The target is an anti-sigma factor antagonist from Couchioplanes caeruleus, or possibly one domain of it. Its site spans several helices and adjoining loops, and the binder is an antibody Fv.

Target sequence: MTDTEPWAGPSAPPPPASVTVVGTTDALTIAVAGELDAANRVAVHDALHDAIAARSPRHVVIDLAGLSFCDTAGIRVLAGILRQLTVDGTTCHVRKPQPHVARLLRLIPTDAVVVP

Starting binder: VH: EVQLQESGPSLVKPSQTLSLTCSVTGDSITSGAWSWIRKFPGNKLEYMGYIIFGDFTEYHPSLKSRISITRDTSKNQHYLQLSSVTTEDTATYYCANLAKNYWGEGTLVTVSA VL: DIVLTQSPATLSVTPGDSVSLSCRASQSVSYRLHWYQQKSHESPRLLIKYASQSASGIPSRFSGSGSGTDFTLSINSVETEDFGMYFCQQSLDFPYTFGGGTKLEIK

Backbone model:
Amino acid sequence: MTDTEPWAGPSAPPPPASVTVVGTTDALTIAVAGELDAANRVAVHDALHDAIAARSPRHVVIDLAGLSFCDTAGIRVLAGILRQLTVDGTTCHVRKPQPHVARLLRLIPTDAVVVP
Amino acid sequence: EVQLQESGPSLVKPSQTLSLTCSVTGDSITSGAWSWIRKFPGNKLEYMGYIIFGDFTEYHPSLKSRISITRDTSKNQHYLQLSSVTTEDTATYYCANLAKNYWGEGTLVTVSA
Amino acid sequence: DIVLTQSPATLSVTPGDSVSLSCRASQSVSYRLHWYQQKSHESPRLLIKYASQSASGIPSRFSGSGSGTDFTLSINSVETEDFGMYFCQQSLDFPYTFGGGTKLEIK
């Protein structure tokens, strides 16, 4: 196992999902990849929240092209982030959800635009 | 032009429920966050809570047992109910959408025996 | 709850003076700090959003700076219509909170 962290503690399982931030302070793209479920929901939520909080974006793109699995716990994370963006008045596109994720997204009451 | 206007009683007795209506013209309440904010004597402001799409609400923890924010999208109105009021609930009540910089004119509600 | 502490509580000035109002947060709010003005018998008016961005229609004499925990609203050459209350507000974490206000009054 390649050690990519500053310290080498006991071997940790690889994170099942990753959050990657790309873009400018005005237009922010956040990619969520891997599997989002109850086991990692807090870590993924905190990463998304912190990425948005560190900037003052007018527009956010949440890119789900790499999100291969999302259960009901995972969809609640996305719902909470979309809710925060609504409260902030930040416009949002959700891009490229896989079919099963797109079906779950239809259950979220949101004014975010979902783009295949 | 967007306008928010609060309406309701200006005097409420202790232990009663304070009920206010926010009427919104010029924009739809179906999107965005629609909130109630109050200003106490002495100029302290408190963000009481909000309602968004799907009727999801969040309330200030100190009010959670006594507050209800609801809406009627067909009337383009949202509502505040605050139960079991005391004289400490005397304040000017505003409806607002802070992200859009919409504020109502405010209505003074006095809680007095 | 994130507590916002504004200072001074009252600021007495002559029109034409330049002033700075302080807002300190009990924990970092990043850039999610906003400034409002409220004159007697009026609703609050947004002056500065996200620490330093001027709201639409706000005179250039108003400016904001800071991030994290320490924020400043500056008014260059105070005009008579500027007297009133000034509040900071954070929008990082619910419950969103306001500072206690600074009263800007004529000397």
């Amino acid at each position: 196992m390649t050690d990519t962290e500053p310290w080498a503690g006991p071997s940790a399982p690889p994170p099942p999902a990753s959050v990657t931030v790309v873009g400018t302070t005005d237009a922010l793209t956040i990619a969520v990849a891997g599997e989002l479920d109850a086991a990692n929901r807090v870590a993924v939520h905190d990463a998304l929240h912190d990425a948005i909080a560190a900037r003052s974006p007018r527009h956010v793109v949440i890119d789900l092209a790499g999100l291969s699995f999302c259960d009901t716990a995972g969809i609640r994370v996305l719902a909470g982030i979309l809710r925060q963006l609504t409260v902030d008045g930040t416009t949002c596109h959700v891009r490229k959800p896989q079919p099963h994720v797109a079906r779950l997204l239809r259950l979220i009451p949101t004014d975010a635009v979902v783009v295949p | 032009e967007v306008q928010l206007q609060e309406s309701g009683p200006s005097l409420v007795k202790p232990s009663q429920t304070l009920s206010l209506t926010c009427s919104v013209t010029g924009d739809s309440i179906t999107s965005g966050a629609w909130s109630w904010i109050r200003k106490f004597p002495g100029n302290k402001l408190e963000y009481m809570g909000y309602i968004i799409f799907g009727d999801f609400t969040e309330y200030h923890p100190s009010l959670k047992s006594r507050i209800s924010i609801t809406r009627d999208t067909s009337k383009n109105q949202h509502y505040l109910q605050l139960s079991s009021v005391t004289t400490e609930d005397t304040a000017t009540y505003y409806c607002a959408n802070l992200a859009k910089n919409y504020w109502g004119e405010g209505t003074l509600v006095t809680v007095s025996a | 709850d994130i507590v916002l502490t504004q200072s001074p509580a009252t600021l007495s000035v002559t029109p034409g003076d330049s002033v700075s109002l302080s807002c300190r947060a009990s924990q970092s709010v990043s850039y999610r700090l906003h400034w409002y003005q409220q004159k007697s018998h009026e609703s609050p008016r947004l002056l500065i959003k996200y620490a330093s961005q001027s709201a639409s229609g706000i005179p250039s004499r108003f400016s904001g700076s800071g991030s994290g925990t320490d924020f400043t609203l500056s008014i260059n050459s105070v005009e008579t219509e500027d007297f009133g209350m000034y509040f900071c507000q954070q929008s990082l974490d619910f419950p969103y909170t306001f500072g206690g206000g600074t009263k800007l009054e004529i000397k």

All structures and outcomes here are computed rather than measured. Numbering is sequential along each chain. Binder residues are marked heavy or light, and unmarked residues belong to the target. Each design is compared with the parent sequence, the best so far, and its swaps carry forward only if it improves on that.

## Design 1: heavy F56Y + light Y96R

Heavy Phe56 in CDR-H2 rests on Arg83, and light Tyr96 in CDR-L3 on Val87. The predicted verdict on these swaps is much weaker binding. No reliable pose emerges. A charge beside nonpolar Val87 may be costly, though the added hydroxyl could also contribute.

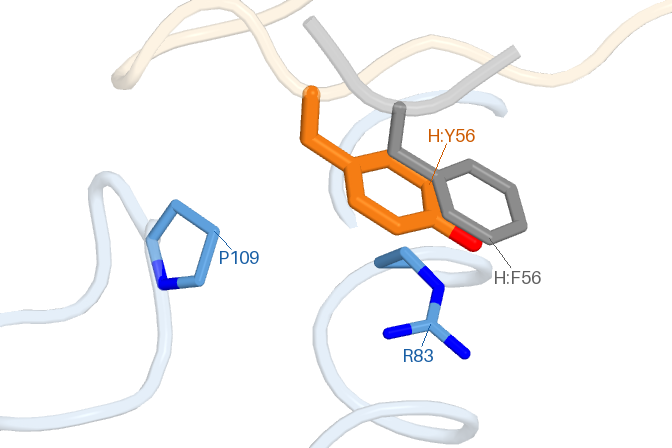
Heavy F56Y near Arg83 and Pro109, with the old side chain gray, the new one orange and target residues blue. Here and below, any dashes link polar atoms that lie close in one sampled model; the text follows the consensus of the predictions, so the two can differ.

## Design 2: heavy A99S

Heavy Ala99 in CDR-H3 grazes Val87, Asp88 and Gly89. Modeling suggests that the binder loses affinity with serine here. The same faint contacts remain, so the hydroxyl may be shedding water without finding a partner.

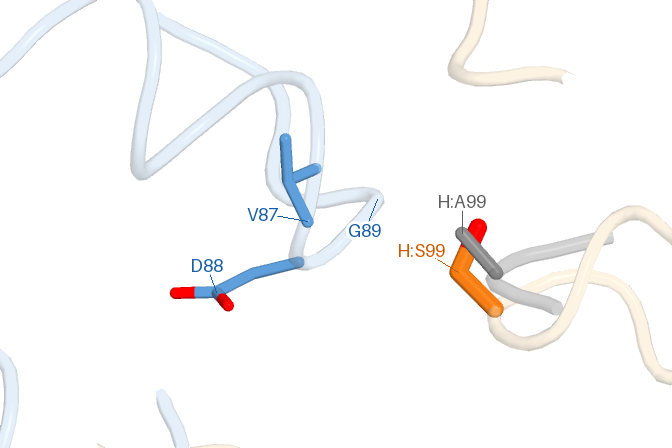
Heavy A99S beside Val87, Asp88 and Gly89.

## Design 3: heavy A99D

The same alanine, at the edge of Val87 to Gly89, becomes aspartate. This variant is predicted to be a far weaker binder. It has no dependable pose. Repulsion from Asp88 plausibly compounds the cost of polarity seen with serine.

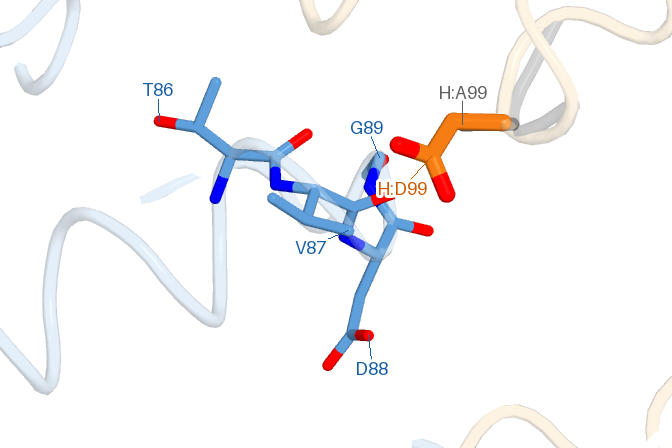
Heavy A99D laid onto the earlier pose, with Thr86 to Gly89.

## Design 4: light Y50K + light D93G

Light Tyr50 in CDR-L2 lies against Ser56, and light Asp93 in CDR-L3 hydrogen-bonds to His49. Together the swaps produce much looser modeled binding. The binder cannot be placed with confidence, and the effects of the new lysine and the lost aspartate cannot be separated.

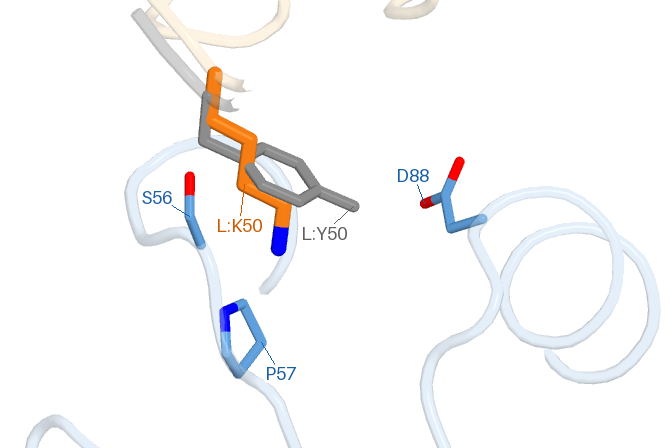
Light Y50K near Ser56, Pro57 and Asp88.

## Design 5: heavy A33F + light S91T

Heavy Ala33 in CDR-H1 sits against Val87, while light Ser91 in CDR-L3 brushes Asp88. This pair sharply worsens predicted binding. No clear pose results. Both swaps add bulk, which may crowd this part of the site.

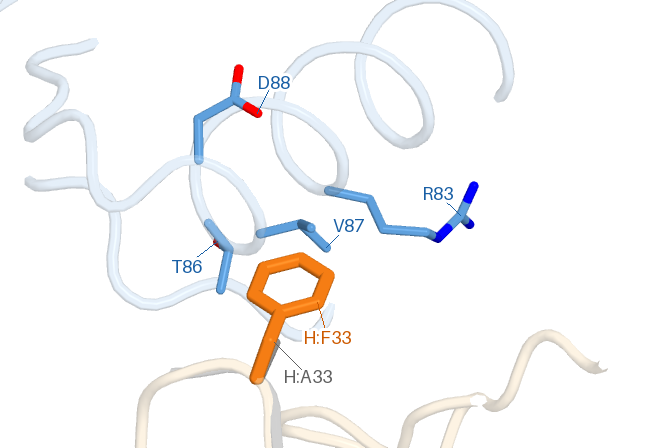
Heavy A33F laid onto the earlier pose, with Arg83, Thr86, Val87 and Asp88.

## Design 6: heavy F56L + light R32H

Heavy Phe56 contacts Arg83. Light Arg32 in CDR-L1 forms a salt bridge with Asp88, lies against Ile52 and Ala53, and hydrogen-bonds to the Ile52 backbone. The design falls far short of the parent sequence in predicted binding. Its pose is uncertain. Short, mostly neutral histidine is unlikely to keep the salt bridge, and leucine offers Arg83 no aromatic face.

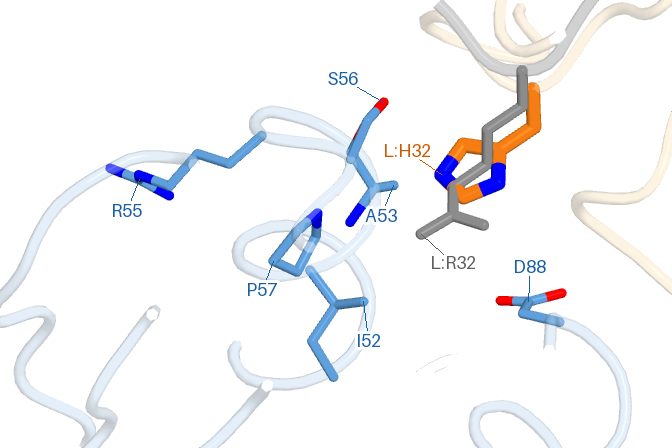
Light R32H near Ile52, Ala53, Ser56 and Asp88.

## Design 7: light Y50A + light L92Y

Light Tyr50 meets Ser56, and light Leu92 in CDR-L3 leans on His49. The computed verdict is improved binding, and both swaps carry forward. Light Tyr92 packs against His49 and Ala53, hydrogen-bonds to Asp50, and makes a backbone hydrogen bond to His49. Light Ala50 only skims Ser56, while light Tyr31 gains contact with Ala54. The new tyrosine's ring and hydroxyl seem well matched to this partly polar helix, although neither swap is tested alone.

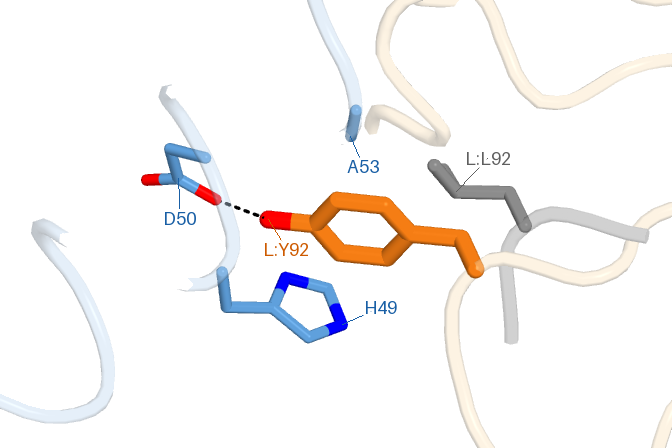
Light L92Y with His49, Asp50 and Ala53.

## Design 8: heavy I52S + light Y31F

Heavy Ile52 in CDR-H2 presses on Arg83 and Thr86, and light Tyr31 in CDR-L1 on Ala54. Modeling suggests a large loss of affinity. No trustworthy pose is found. Losing isoleucine's nonpolar bulk seems a likelier cause than losing tyrosine's hydroxyl.

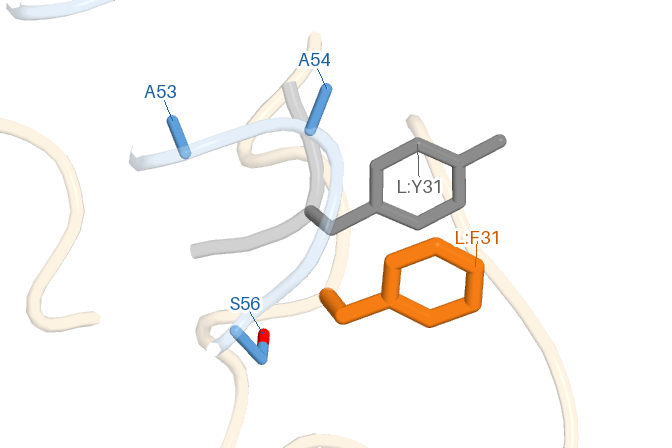
Light Y31F near Ala53, Ala54 and Ser56.

## Design 9: heavy G32N + light D93N

Heavy Gly32 in CDR-H1 is in faint contact with Thr86 and Asp111, as light Asp93 now is with His49. The variant is predicted to bind about as well as the parent sequence. Heavy Asn32 stays marginal, and light Asn93 hydrogen-bonds to His49. A negative charge therefore seems unnecessary at light 93.

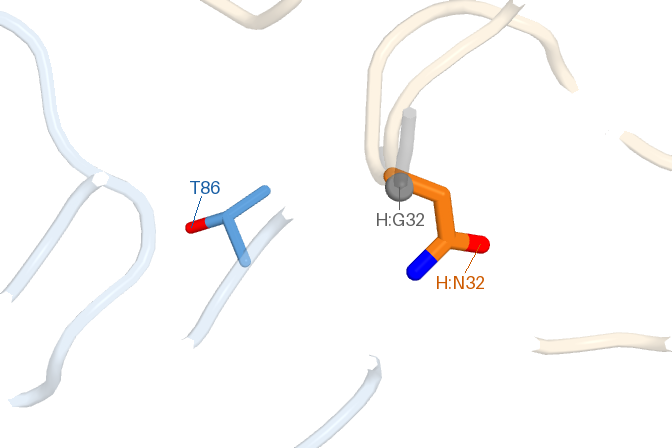
Heavy G32N beside Thr86.

## Design 10: light S91G + light Y96N

Light Ser91 grazes Asp88, and light Tyr96 covers Val87. These swaps produce looser predicted binding. Light Gly91 still skims Asp88, and light Arg32 adds packing there, but light Asn96 makes no lasting contact. Uncovering Val87 is the likely cost, which would also fit the result with arginine at light 96.

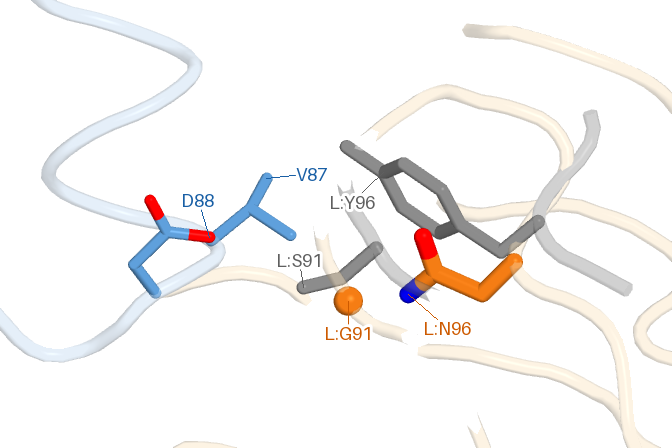
Light S91G + light Y96N with Val87 and Asp88.

## Design 11: light S30K + light A50G

Light Ser30 in CDR-L1 rests on Ala53, and light Ala50 brushes Ser56. This pair tends to leave modeled binding alone. Light Lys30 reaches Asp50 as well as Ala53, light Gly50 hydrogen-bonds through its backbone to Ser56, and light Tyr31 forms a backbone-to-backbone bond with Ala53. The contacts do not explain why nothing is gained.

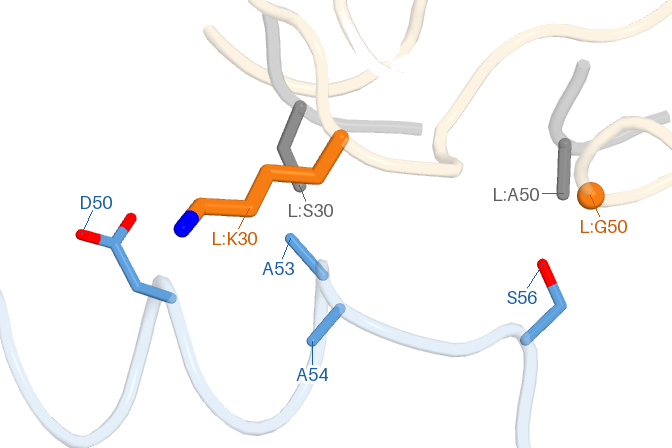
Light S30K + light A50G with Asp50, Ala53, Ala54 and Ser56.

## Design 12: heavy G32T + light R32M

Heavy Gly32 skims Thr86 and Asp111. Light Arg32 now lies against Ala53 and Gln84 while keeping its salt bridge to Asp88. The design badly underperforms the parent sequence in predicted binding. The pose changes, with light Met32 on Pro97 and heavy Thr32 lacking a stable contact. Methionine has length but no charge, so the salt bridge may help fix the original orientation.

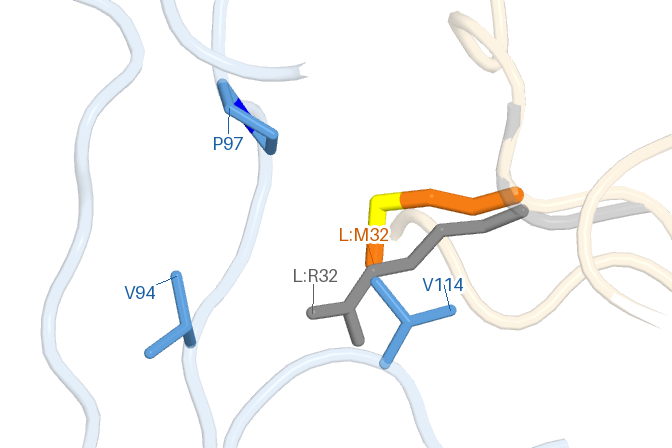
Light R32M with Val94, Pro97 and Val114, the old binder laid onto the new pose.

## Design 13: heavy Y50F + light R32N

Heavy Tyr50 in CDR-H2 contacts Val87, and light Arg32 pairs with Asp88. The predicted verdict is worsened binding. Heavy Phe50 keeps its contact, whereas light Asn32 only grazes Ala53, Ser56 and Asp88. As with histidine and methionine, the missing salt bridge is the leading suspect, though each comes with a second swap.

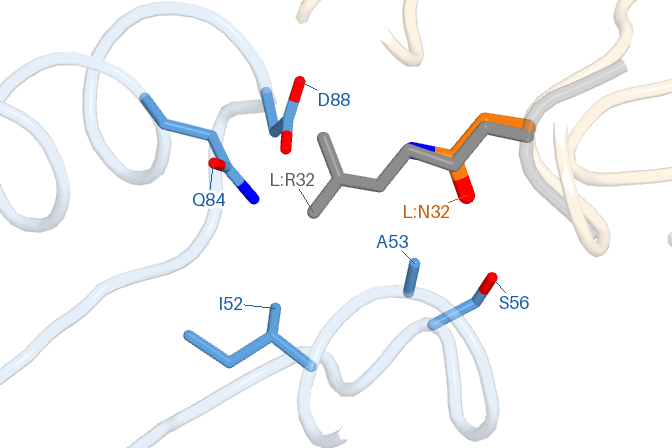
Light R32N near Ile52, Ala53, Ser56, Gln84 and Asp88.

## Design 14: heavy G54K + light S30I

Heavy Gly54 in CDR-H2 hardly reaches Pro109, and light Ser30 sits on Ala53. Modeling suggests that the binder gains affinity, so both swaps are kept. Heavy Lys54 lies along Pro109 and hydrogen-bonds to the Arg106 backbone, while light Ile30 spreads over Asp50, Ala53 and Ala54. Heavy Ile52 picks up Pro109 and heavy Ala99 settles on Asp88, but heavy Phe53 loses its packing on Pro109 and Thr110. Added nonpolar contact at either end of the site may explain the gain.

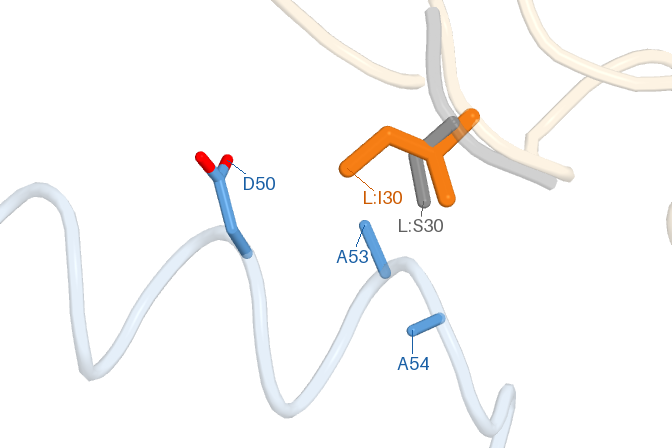
Light S30I with Asp50, Ala53 and Ala54.

## Design 15: heavy F53V

Heavy Phe53 in CDR-H2 now only brushes Pro109, Thr110 and Asp111. The valine variant is predicted to be a far stronger binder and becomes the parent sequence. Heavy Val53 packs against Pro109 and Thr110, and heavy Lys54 trades its Arg106 hydrogen bond for contact with Leu107. The compact side chain probably lets the two loops fit more closely than the ring allows.

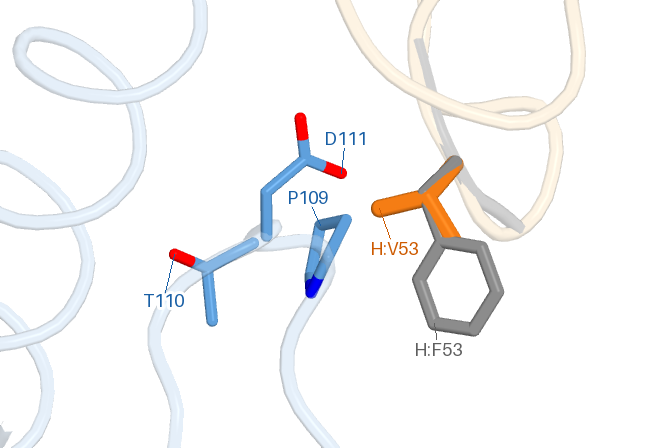
Heavy F53V with Pro109, Thr110 and Asp111.

## Design 16: heavy S31Y

Heavy Ser31 in CDR-H1 grazes Asp111. Tyrosine produces roughly equivalent predicted binding. It does lie against Asp111, but a ring on a carboxylate probably offers little.

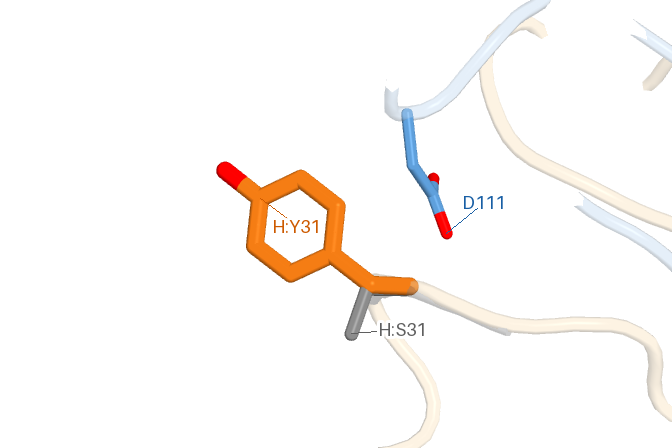
Heavy S31Y beside Asp111.

## Design 17: light Y31M

Light Tyr31 rests on Ala54. Methionine tends to leave computed binding unchanged. It keeps that contact, suggesting that nonpolar bulk suffices without a ring or hydroxyl.

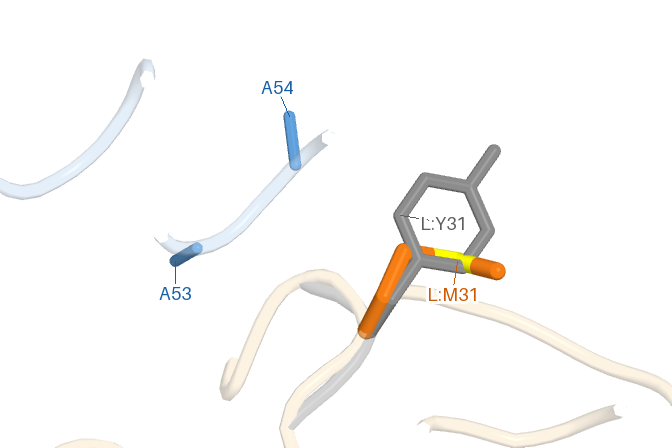
Light Y31M with Ala53 and Ala54.

## Design 18: heavy I52A + light Y31G

Heavy Ile52 spans Arg83, Thr86 and Pro109, and light Tyr31 covers Ala54. The design is predicted to underperform the parent sequence. Heavy Ala52 holds no consistent contact, light Gly31 merely skims Ala53 and Ser56, and heavy Lys54 leaves Leu107. Both swaps remove packing, though the earlier result with serine also points toward a need for bulk at heavy 52.

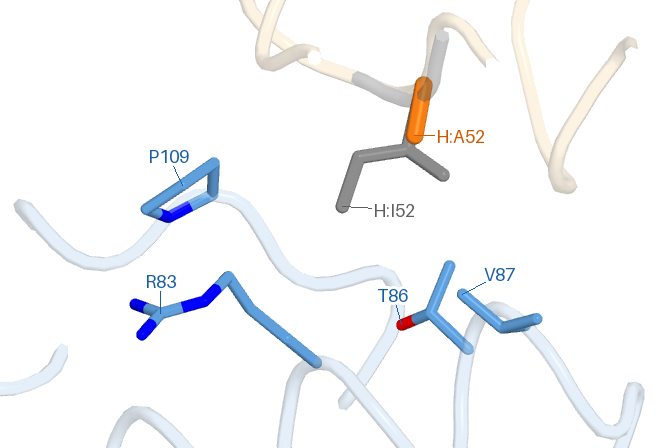
Heavy I52A near Arg83, Thr86, Val87 and Pro109.

## What the target wants

Design 15 is the best overall, carrying heavy F53V + heavy G54K + light S30I + light Y50A + light L92Y. It has a confidently modeled interface and is predicted to bind far better than the starting binder.

Final binder: VH: EVQLQESGPSLVKPSQTLSLTCSVTGDSITSGAWSWIRKFPGNKLEYMGYIIVKDFTEYHPSLKSRISITRDTSKNQHYLQLSSVTTEDTATYYCANLAKNYWGEGTLVTVSA VL: DIVLTQSPATLSVTPGDSVSLSCRASQSVIYRLHWYQQKSHESPRLLIKAASQSASGIPSRFSGSGSGTDFTLSINSVETEDFGMYFCQQSYDFPYTFGGGTKLEIK

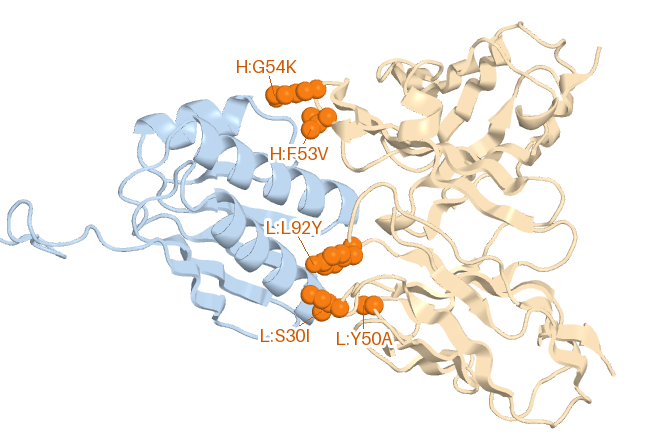
The final complex, with the target pale blue, the binder pale orange and side chains that differ from the start as orange spheres.

The predictions favor nonpolar cover for Val87, supplied by small heavy Ala33 and the rings at heavy 50 and light 96, with arginine at light 32 pairing with Asp88. Around Arg83 and the stretch from Leu107 to Thr110, they favor heavy Ile52, Lys54 and Phe56, with compact valine at heavy 53, the clearest single gain. Along His49 to Ala54, they favor light Tyr92, light Ile30 and a sizable side chain such as tyrosine or methionine at light 31. Light 50 can be small.

They disfavor serine and especially aspartate at heavy 99. On the less certain evidence of paired swaps, they also argue against replacing light Arg32 or light Tyr96, shrinking heavy Ile52, and adding bulk at heavy 33.